The target is a bacterial N-acetylmuramoyl-L-alanine amidase.

Target sequence: MPPPPDDTAIRVDHLPYVARLETRPPGAIDLVVIHCTELPDLATARAYGERVLYPSSGTGNSGHWYLDRDGSVVEYVPATRVAHHVRGHNPRSVGIELVNTGRWPRWLDADHQAMDEPYPDAQVDALLGLLATLRRELPSLRHIAGHEDLDTERVPAGDDPSVQVARKRDPGPLFPWPRVLAACGLHRIP

Starting minibinder sequence: KDDLEDLLDDFEFFLFYFTDGGDDSKPSYEEAKDYLTFQFINSDITHEVYKLMLEFLKLIFKR

Predicted complex (target, then binder):
Amino acid sequence: MPPPPDDTAIRVDHLPYVARLETRPPGAIDLVVIHCTELPDLATARAYGERVLYPSSGTGNSGHWYLDRDGSVVEYVPATRVAHHVRGHNPRSVGIELVNTGRWPRWLDADHQAMDEPYPDAQVDALLGLLATLRRELPSLRHIAGHEDLDTERVPAGDDPSVQVARKRDPGPLFPWPRVLAACGLHRIP
Amino acid sequence: KDDLEDLLDDFEFFLFYFTDGGDDSKPSYEEAKDYLTFQFINSDITHEVYKLMLEFLKLIFKR
Repeated sequence: MPPPPDDTAIRVDHLPYVARLETRPPGAIDLVVIHCTELPDLATARAYGERVLYPSSGTGNSGHWYLDRDGSVVEYVPATRVAHHVRGHNPRSVGIELVNTGRWPRWLDADHQAMDEPYPDAQVDALLGLLATLRRELPSLRHIAGHEDLDTERVPAGDDPSVQVARKRDPGPLFPWPRVLAACGLHRIP
Repeated sequence: KDDLEDLLDDFEFFLFYFTDGGDDSKPSYEEAKDYLTFQFINSDITHEVYKLMLEFLKLIFKR
């Protein structure tokens, strides 16, 4: 009996600099960090992720997998490489980026913090499928967090410096944590 | 490594990449500001360094 084609949804399209990212054993990975791109579309997220920002290493910022609104899944960085996606947690974690505008293009404006684009069902279904795959392939996984859970810095708003806004807000208030936690088998931290 | 030195190198690299003519256009002020802001929220730069880079950007674009 053939197994169902559970991972045919993952397209591999590695970033140009992936070979310059640090390697790690799969056993080092115990944390999934959920992001949204806070960018208008996957093409913009790809363009930003491809850019070399750190000349000394020849690498930039990205997550490992990107989920578009239609549920398509693309791998930019394999789990065995350390992507730069979360301050203080990169070596122990994998990053999953859901395409969503978030606060784009006024990320730090006090009057633009609502993050009111919902996550379509197809996108969340793809996330649950990806998380199931990761639990099978990375037996050390224990924890899941939103980027905003791990990076709580507040900064003056760009449009009103008397107001403080979160530097990071992804995945934001519309991310369906109860649905994801009920299905994923990981413990949300902190 | 000095995180400030690395970040300043990255900002200079960004400006060089867009201004050295490998593509169709150098960025508009708004494009450069959006990019800098996105990098602030997604990297280790401090708010103080971000503010300095914004002022530098205004000088470059005569704002």

All structures and binding effects described here are computed, so however plausible they look, they are predictions and have not been measured.

## Variant 1

With Phe40→Tyr and Asn42→Leu, both in the binder's second helix, the design ranks lower than the start. Phe40 lies against target Leu108, Val155 and Arg167, whereas tyrosine keeps only the Leu108 contact and the backbone hydrogen bond to Arg167. Leu42 touches target Asn61 but loses the hydrogen bonds that asparagine makes to Asn61 and Lys168. A greasy side chain probably suits these polar partners poorly, though either mutation could be responsible.

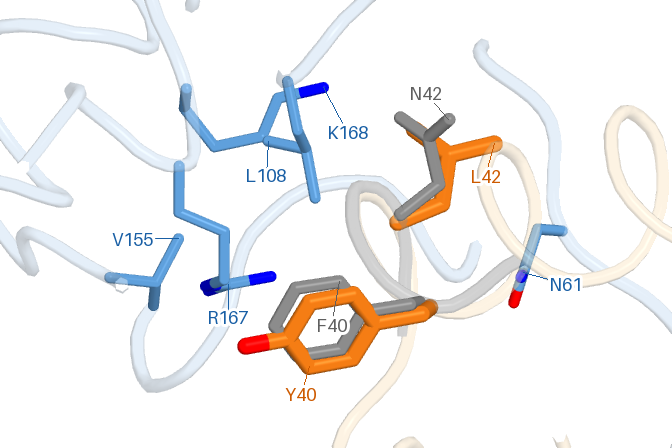
Phe40→Tyr and Asn42→Leu near target Asn61, Leu108, Val155, Arg167 and Lys168, with old side chains in gray, new ones in orange and target residues in blue. Dashes in these pictures mark polar contacts in a single prediction; the text counts only contacts that most of the models share.

## Variant 2

Ser43→Arg and Asp44→Glu, in the loop after the binder's second helix, have a strongly negative predicted effect. In the current lead, Ser43 hydrogen-bonds through its backbone to target Arg87 and Arg167, and Asp44 forms a salt bridge with Arg87. The variant cannot be placed reliably on the target. Charge repulsion is a plausible cause, since it brings an arginine to a site already flanked by arginines.

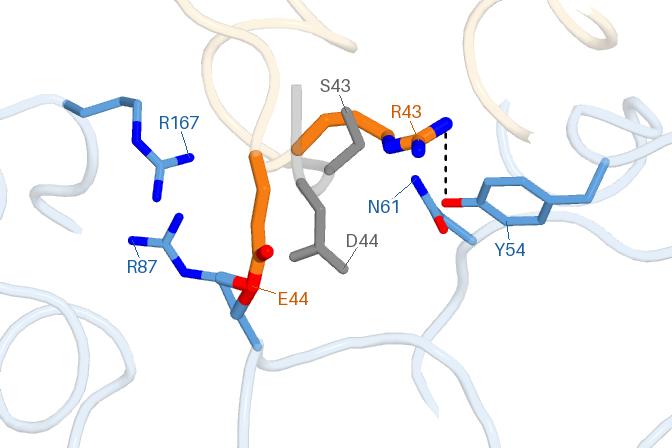
Ser43→Arg and Asp44→Glu with target Tyr54, Asn61, Arg87 and Arg167.

## Variant 3

Asn42→His, together with His47→Gln in the third helix, leaves the ranking essentially unchanged. His42 gives up the hydrogen bonds to target Asn61 and Lys168 and only grazes them. Gln47 keeps target Val155 but lets go of Pro156. New backbone bonds, from binder Ser43 to target Lys168 and binder Ile45 to target Arg167, may offset the losses. The starting design remains the current lead.

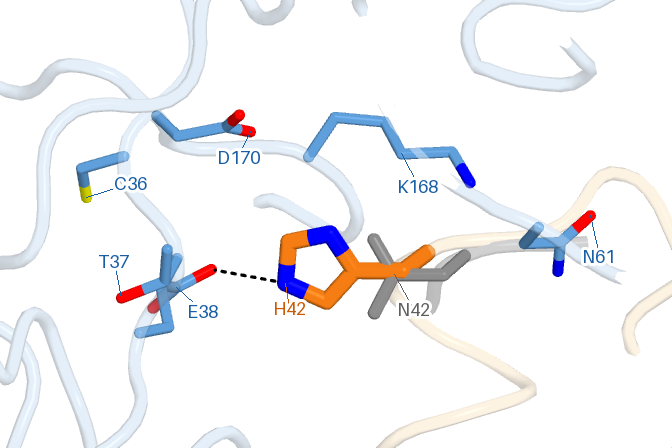
Asn42→His among target Thr37, Glu38, Asn61 and Lys168.

## Variant 4

The variant carrying Asp10→Trp in the first helix and Asp44→Glu in the loop comes out ahead in the prediction. Asp10 hardly reaches target Leu53, but the broad tryptophan ring rests on both Leu53 and Tyr54. Next door, binder Asp9 gains contact with target Tyr54 and hydrogen bonds to Ser56. Glu44 still touches target Arg87, although the salt bridge is gone. Better coverage of this partly hydrophobic target loop is a likely explanation, and both mutations enter the current lead.

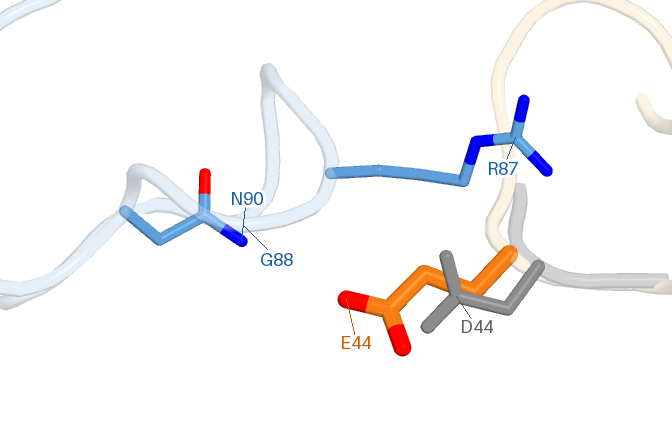
Asp44→Glu beside target Arg87, Gly88 and Asn90.

## Variant 5

Tyr17→Glu in the first helix and Tyr35→Phe in the second rank lower than the current lead. Locally, both look reasonable: Glu17 turns a marginal contact with target Arg51 into a salt bridge, and Phe35 keeps target Tyr48 and Arg51 while adding Leu53. However, binder Asp9 slips away from target Tyr54, Pro55 and the Ser56 backbone. That loss may outweigh the new charge pair.

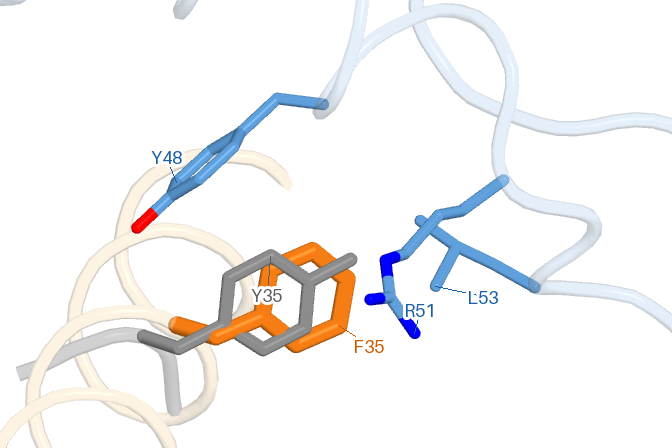
Tyr35→Phe with target Tyr48, Arg51 and Leu53.

## Variant 6

For Ile41→Gln in the second helix and Tyr50→Trp in the third, the predicted effect is sharply negative. No dependable binding arrangement emerges. Ile41 normally sits against target Trp107, Leu108 and Arg167, a largely nonpolar setting that probably disfavors a polar amide. Tyr50 only brushes target Leu108, so its contacts say little about what tryptophan does there.

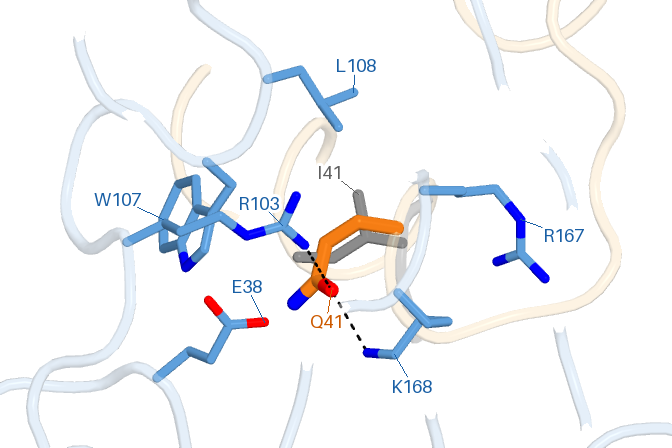
Ile41→Gln near target Trp107, Leu108, Arg167 and Lys168.

## Variant 7

Asp9→Ile and Tyr50→Glu put the design far behind in the prediction, and its position on the target becomes uncertain. In the current lead, Asp9 of the first helix hydrogen-bonds to both the side chain and backbone of target Ser56. An isoleucine side chain can do neither. Glu50, meanwhile, would place a charge near hydrophobic target Leu108. Either could contribute.

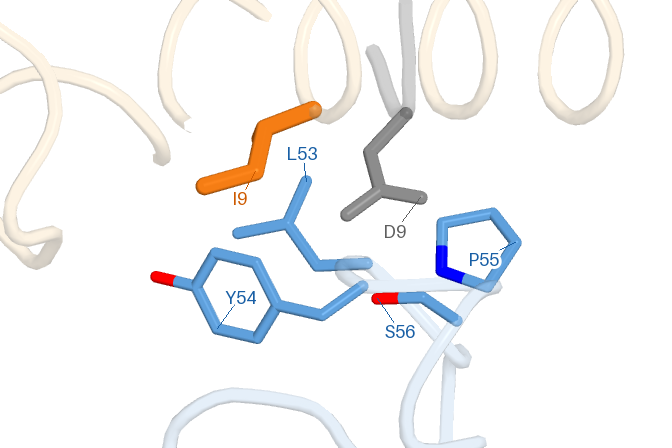
Asp9→Ile alongside target Leu53, Tyr54, Pro55 and Ser56.

## Variant 8

Combining Asp34→Asn in the second helix with Glu44→Ile in the loop gives a negative predicted effect. Asn34 touches target Trp107 just as aspartate does. Residue 44, however, leaves target Arg87 for Val52, Tyr54 and Asn61, and binder Asp9 loses its hydrogen bonds to target Ser56. Removing the acid from beside Arg87 may let the binder settle into a less favorable position.

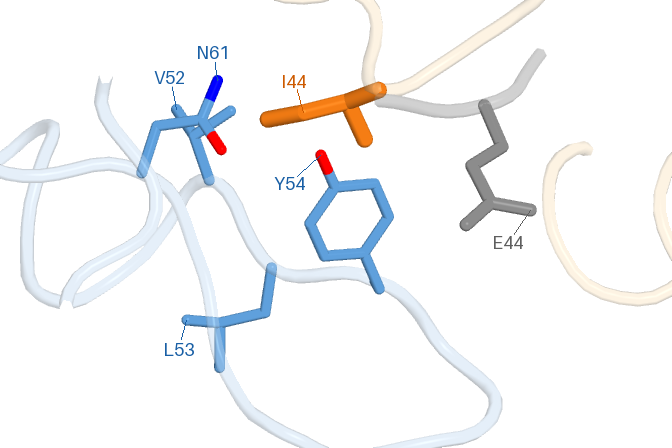
Glu44→Ile with target Val52, Leu53, Tyr54 and Asn61, the old binder superimposed on the new pose.

## Variant 9

Glu44→Ile, now paired with Tyr50→Phe, ranks much lower. Ile44 again abandons target Arg87, this time for Tyr54 and Asn61. In the first helix, binder Asp9, Glu12 and Phe13 lose contact with target Tyr54, Pro55 and Arg51, respectively. Phe50 is as peripheral to target Leu108 as tyrosine is, so its contacts do not explain the steeper drop. The repeated shift suggests that isoleucine fits position 44 poorly.

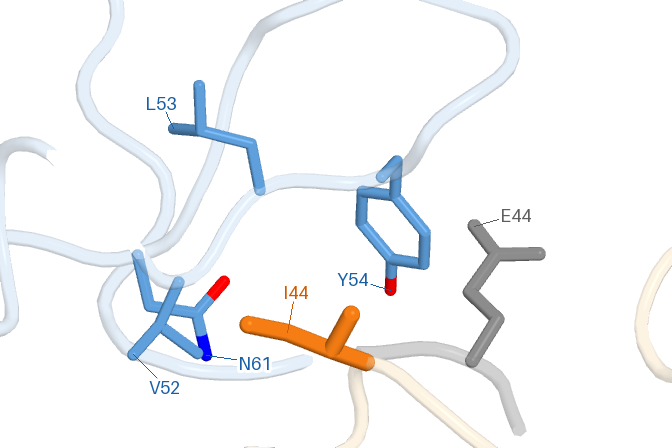
Glu44→Ile near target Val52, Tyr54 and Asn61, with the old binder overlaid on the new pose.

## Variant 10

Glu12→Ser in the first helix and Tyr35→Arg in the second come out well behind in the prediction. The shorter Ser12 loses target Pro55 and finds no lasting partner. Arg35 gives up the contact that tyrosine makes with target Tyr48 and brings a positive charge close to target Arg51, which probably repels it. Binder Asp9 also detaches from target Ser56.

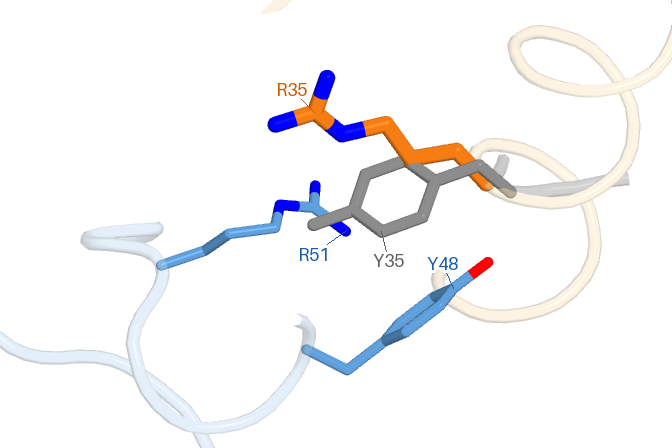
Tyr35→Arg next to target Tyr48 and Arg51.

## Variant 11

The predicted effect of Phe13→Met and Phe40→Val is heavily negative, with no trustworthy placement of the binder. In the current lead, Phe13 of the first helix covers target Arg51, Val52 and Leu53, while Phe40 covers target Leu108, Val155 and Arg167. Both replacements are hydrophobic, but flexible methionine and small valine lack a flat ring. Shape and size therefore seem to matter at one or both sites.

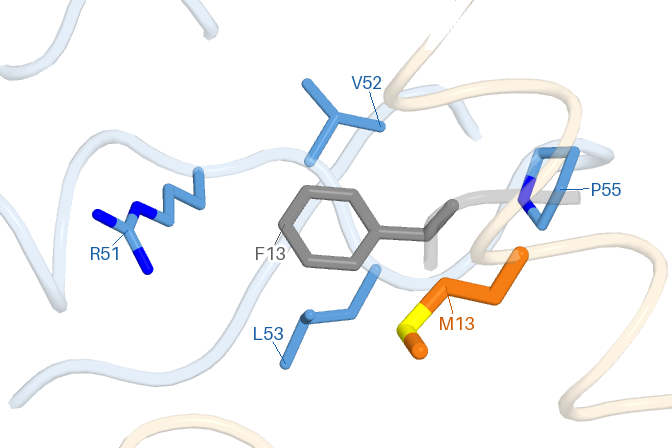
Phe13→Met with target Arg51, Val52, Leu53 and Pro55.

## Variant 12

With Tyr17→Trp and Asp34→Asn, the design ranks higher. Tyr17 only skims target Arg51, whereas Trp17 lies against it, and a large aromatic ring is a good chemical partner for arginine. Asn34 preserves the contact with target Trp107. Elsewhere, binder Tyr50 settles onto target Leu108, while binder Ile41 loses its backbone bond to target Lys168. The tryptophan offers the more visible explanation, but its effect is not isolated. Both mutations are carried forward.

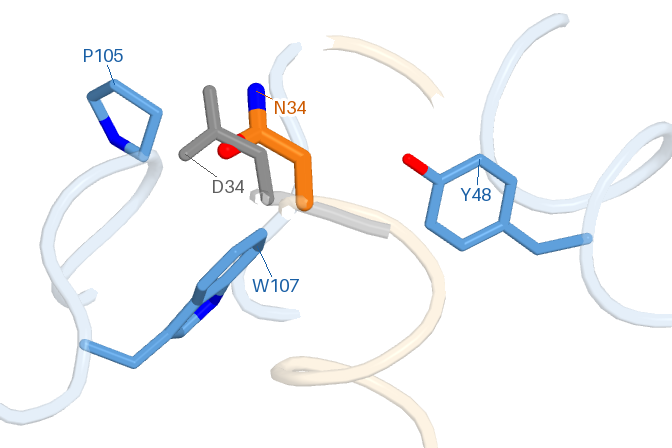
Asp34→Asn near target Tyr48, Pro105 and Trp107.

## Variant 13

Glu12→Lys in the first helix and Phe38→Met in the second rank far below the current lead. Lys12 loses target Pro55, as serine does in variant 10, and binder Asp9 loses target Tyr54 and Ser56. Met38 retains all of phenylalanine's partners, target Leu39, Tyr48 and Trp107, and even adds target Glu38. Touching the same residues need not mean fitting as well, and a flexible chain may replace a ring poorly between aromatic neighbors.

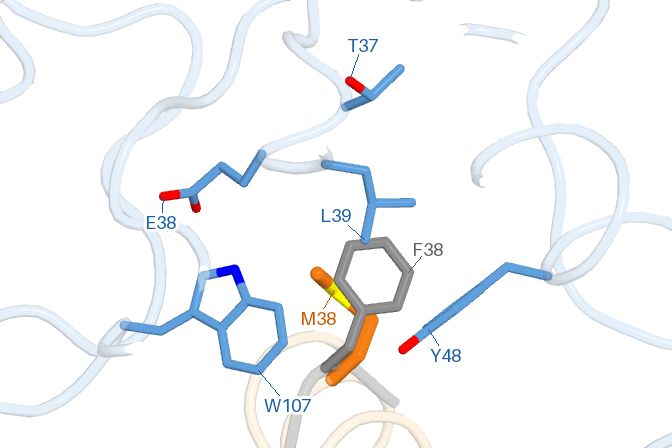
Binder Phe38→Met among target Glu38, Leu39, Tyr48 and Trp107.

## Variant 14

Phe38→Asp with Tyr50→Phe has a large negative effect in the prediction. Asp38 no longer reaches target Leu39 and sets a charge between target Tyr48 and Trp107, where shedding its water is probably costly. Phe50 keeps only a faint contact with target Leu108. Binder Asp9 again comes away from target Tyr54 and Ser56.

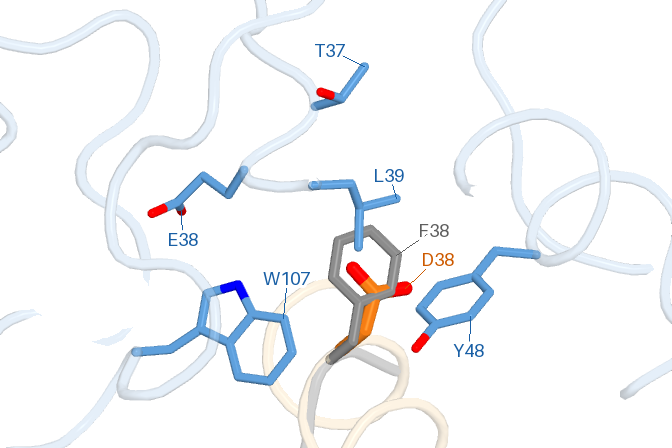
Binder Phe38→Asp with target Leu39, Tyr48 and Trp107.

## Variant 15

Tyr35→Phe and Phe38→Tyr, a turn apart in the second helix, come out behind in the prediction. Both keep their old contacts. Phe35 adds target Leu53, and Tyr38 adds a hydrogen bond to the backbone of target Thr37, so the local contacts do not explain the result. As in variant 5, which also carries Phe35, binder Asp9 loses part of its hold on the target loop around Tyr54 and Ser56. The Tyr35 hydroxyl may matter indirectly.

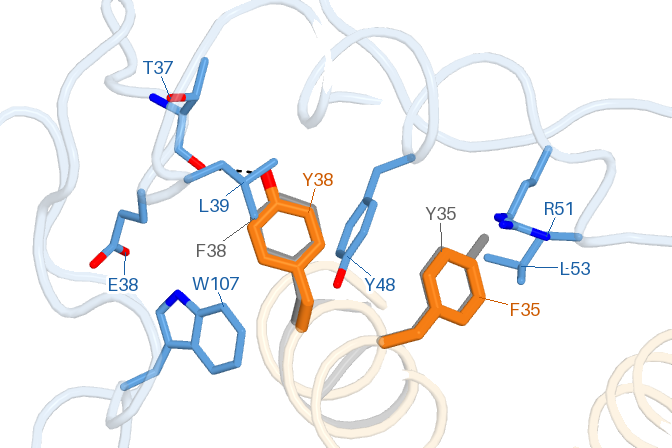
Binder Tyr35→Phe and Phe38→Tyr with target Thr37, Leu39, Tyr48, Arg51, Leu53 and Trp107.

## Variant 16

For Phe38→Trp and Ile41→Leu, both in the second helix, the predicted effect is positive. Trp38 keeps target Leu39, Tyr48 and Trp107 and hydrogen-bonds to the backbone of target Thr37. Leu41 preserves isoleucine's contacts with target Trp107, Leu108 and Arg167. Binder Gln39 gains a hydrogen bond to the backbone of target Tyr48, although binder Phe40 loses target Val155. Tyr38 makes the same Thr37 bond in a variant that ranks lower, so that bond alone does not guarantee a gain, and closer packing by either new residue may contribute. Both mutations are kept.

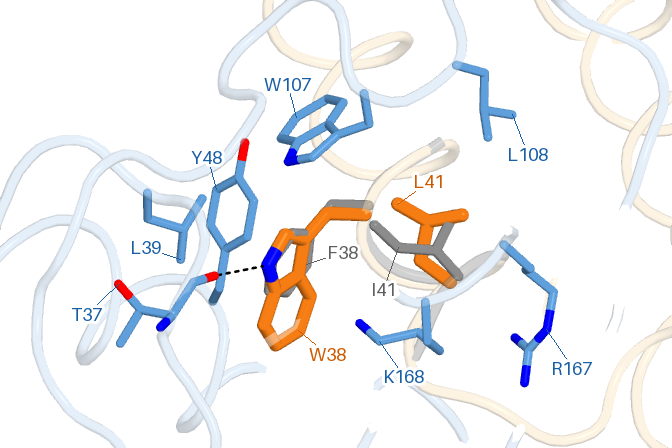
Binder Phe38→Trp and Ile41→Leu with target Thr37, Leu39, Tyr48, Trp107, Leu108 and Arg167.

## What the target favors

Variant 16 is the best design overall. It carries Asp10→Trp, Tyr17→Trp, Asp34→Asn, Phe38→Trp, Ile41→Leu and Asp44→Glu, ranks far higher than the start, and has a confidently predicted interface.

Final sequence: KDDLEDLLDWFEFFLFWFTDGGDDSKPSYEEAKNYLTWQFLNSEITHEVYKLMLEFLKLIFKR

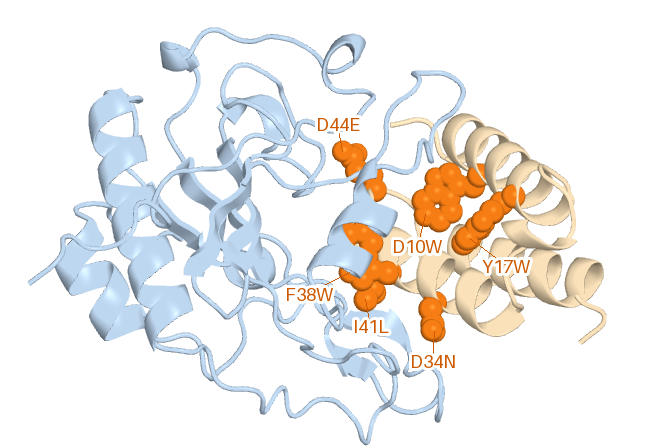
The final complex, with the target in pale blue, the binder in pale orange and the side chains that differ from the start as orange spheres.

Because the mutations come in pairs, preferences at single positions are inferences. In the second helix, the predictions favor a large aromatic at binder position 38, against target Leu39, Tyr48 and Trp107. They also favor phenylalanine at 40 and an aliphatic residue at 41, against target Leu108 and Arg167, with tyrosine at 35 and polar residues at 39 and 42.

In the first helix, they favor rings at binder positions 10, 13 and 17, covering target Arg51 through Tyr54. Glutamate at 12 meets target Pro55, and aspartate at 9 hydrogen-bonds to target Ser56; many lower-ranking variants loosen the hold of Asp9. Further along the binder, an acid at 44 suits target Arg87, and tyrosine is best retained at 50, since every variant replacing it falls far behind.

The predictions disfavor arginine at binder positions 35 and 43, near the target's own arginines, as well as charged or polar replacements for the hydrophobic residues at 38 and 41. They also argue against swapping the rings at 13, 38 and 40 for small or flexible side chains, and against aliphatic residues at the polar positions 9, 42 and 44.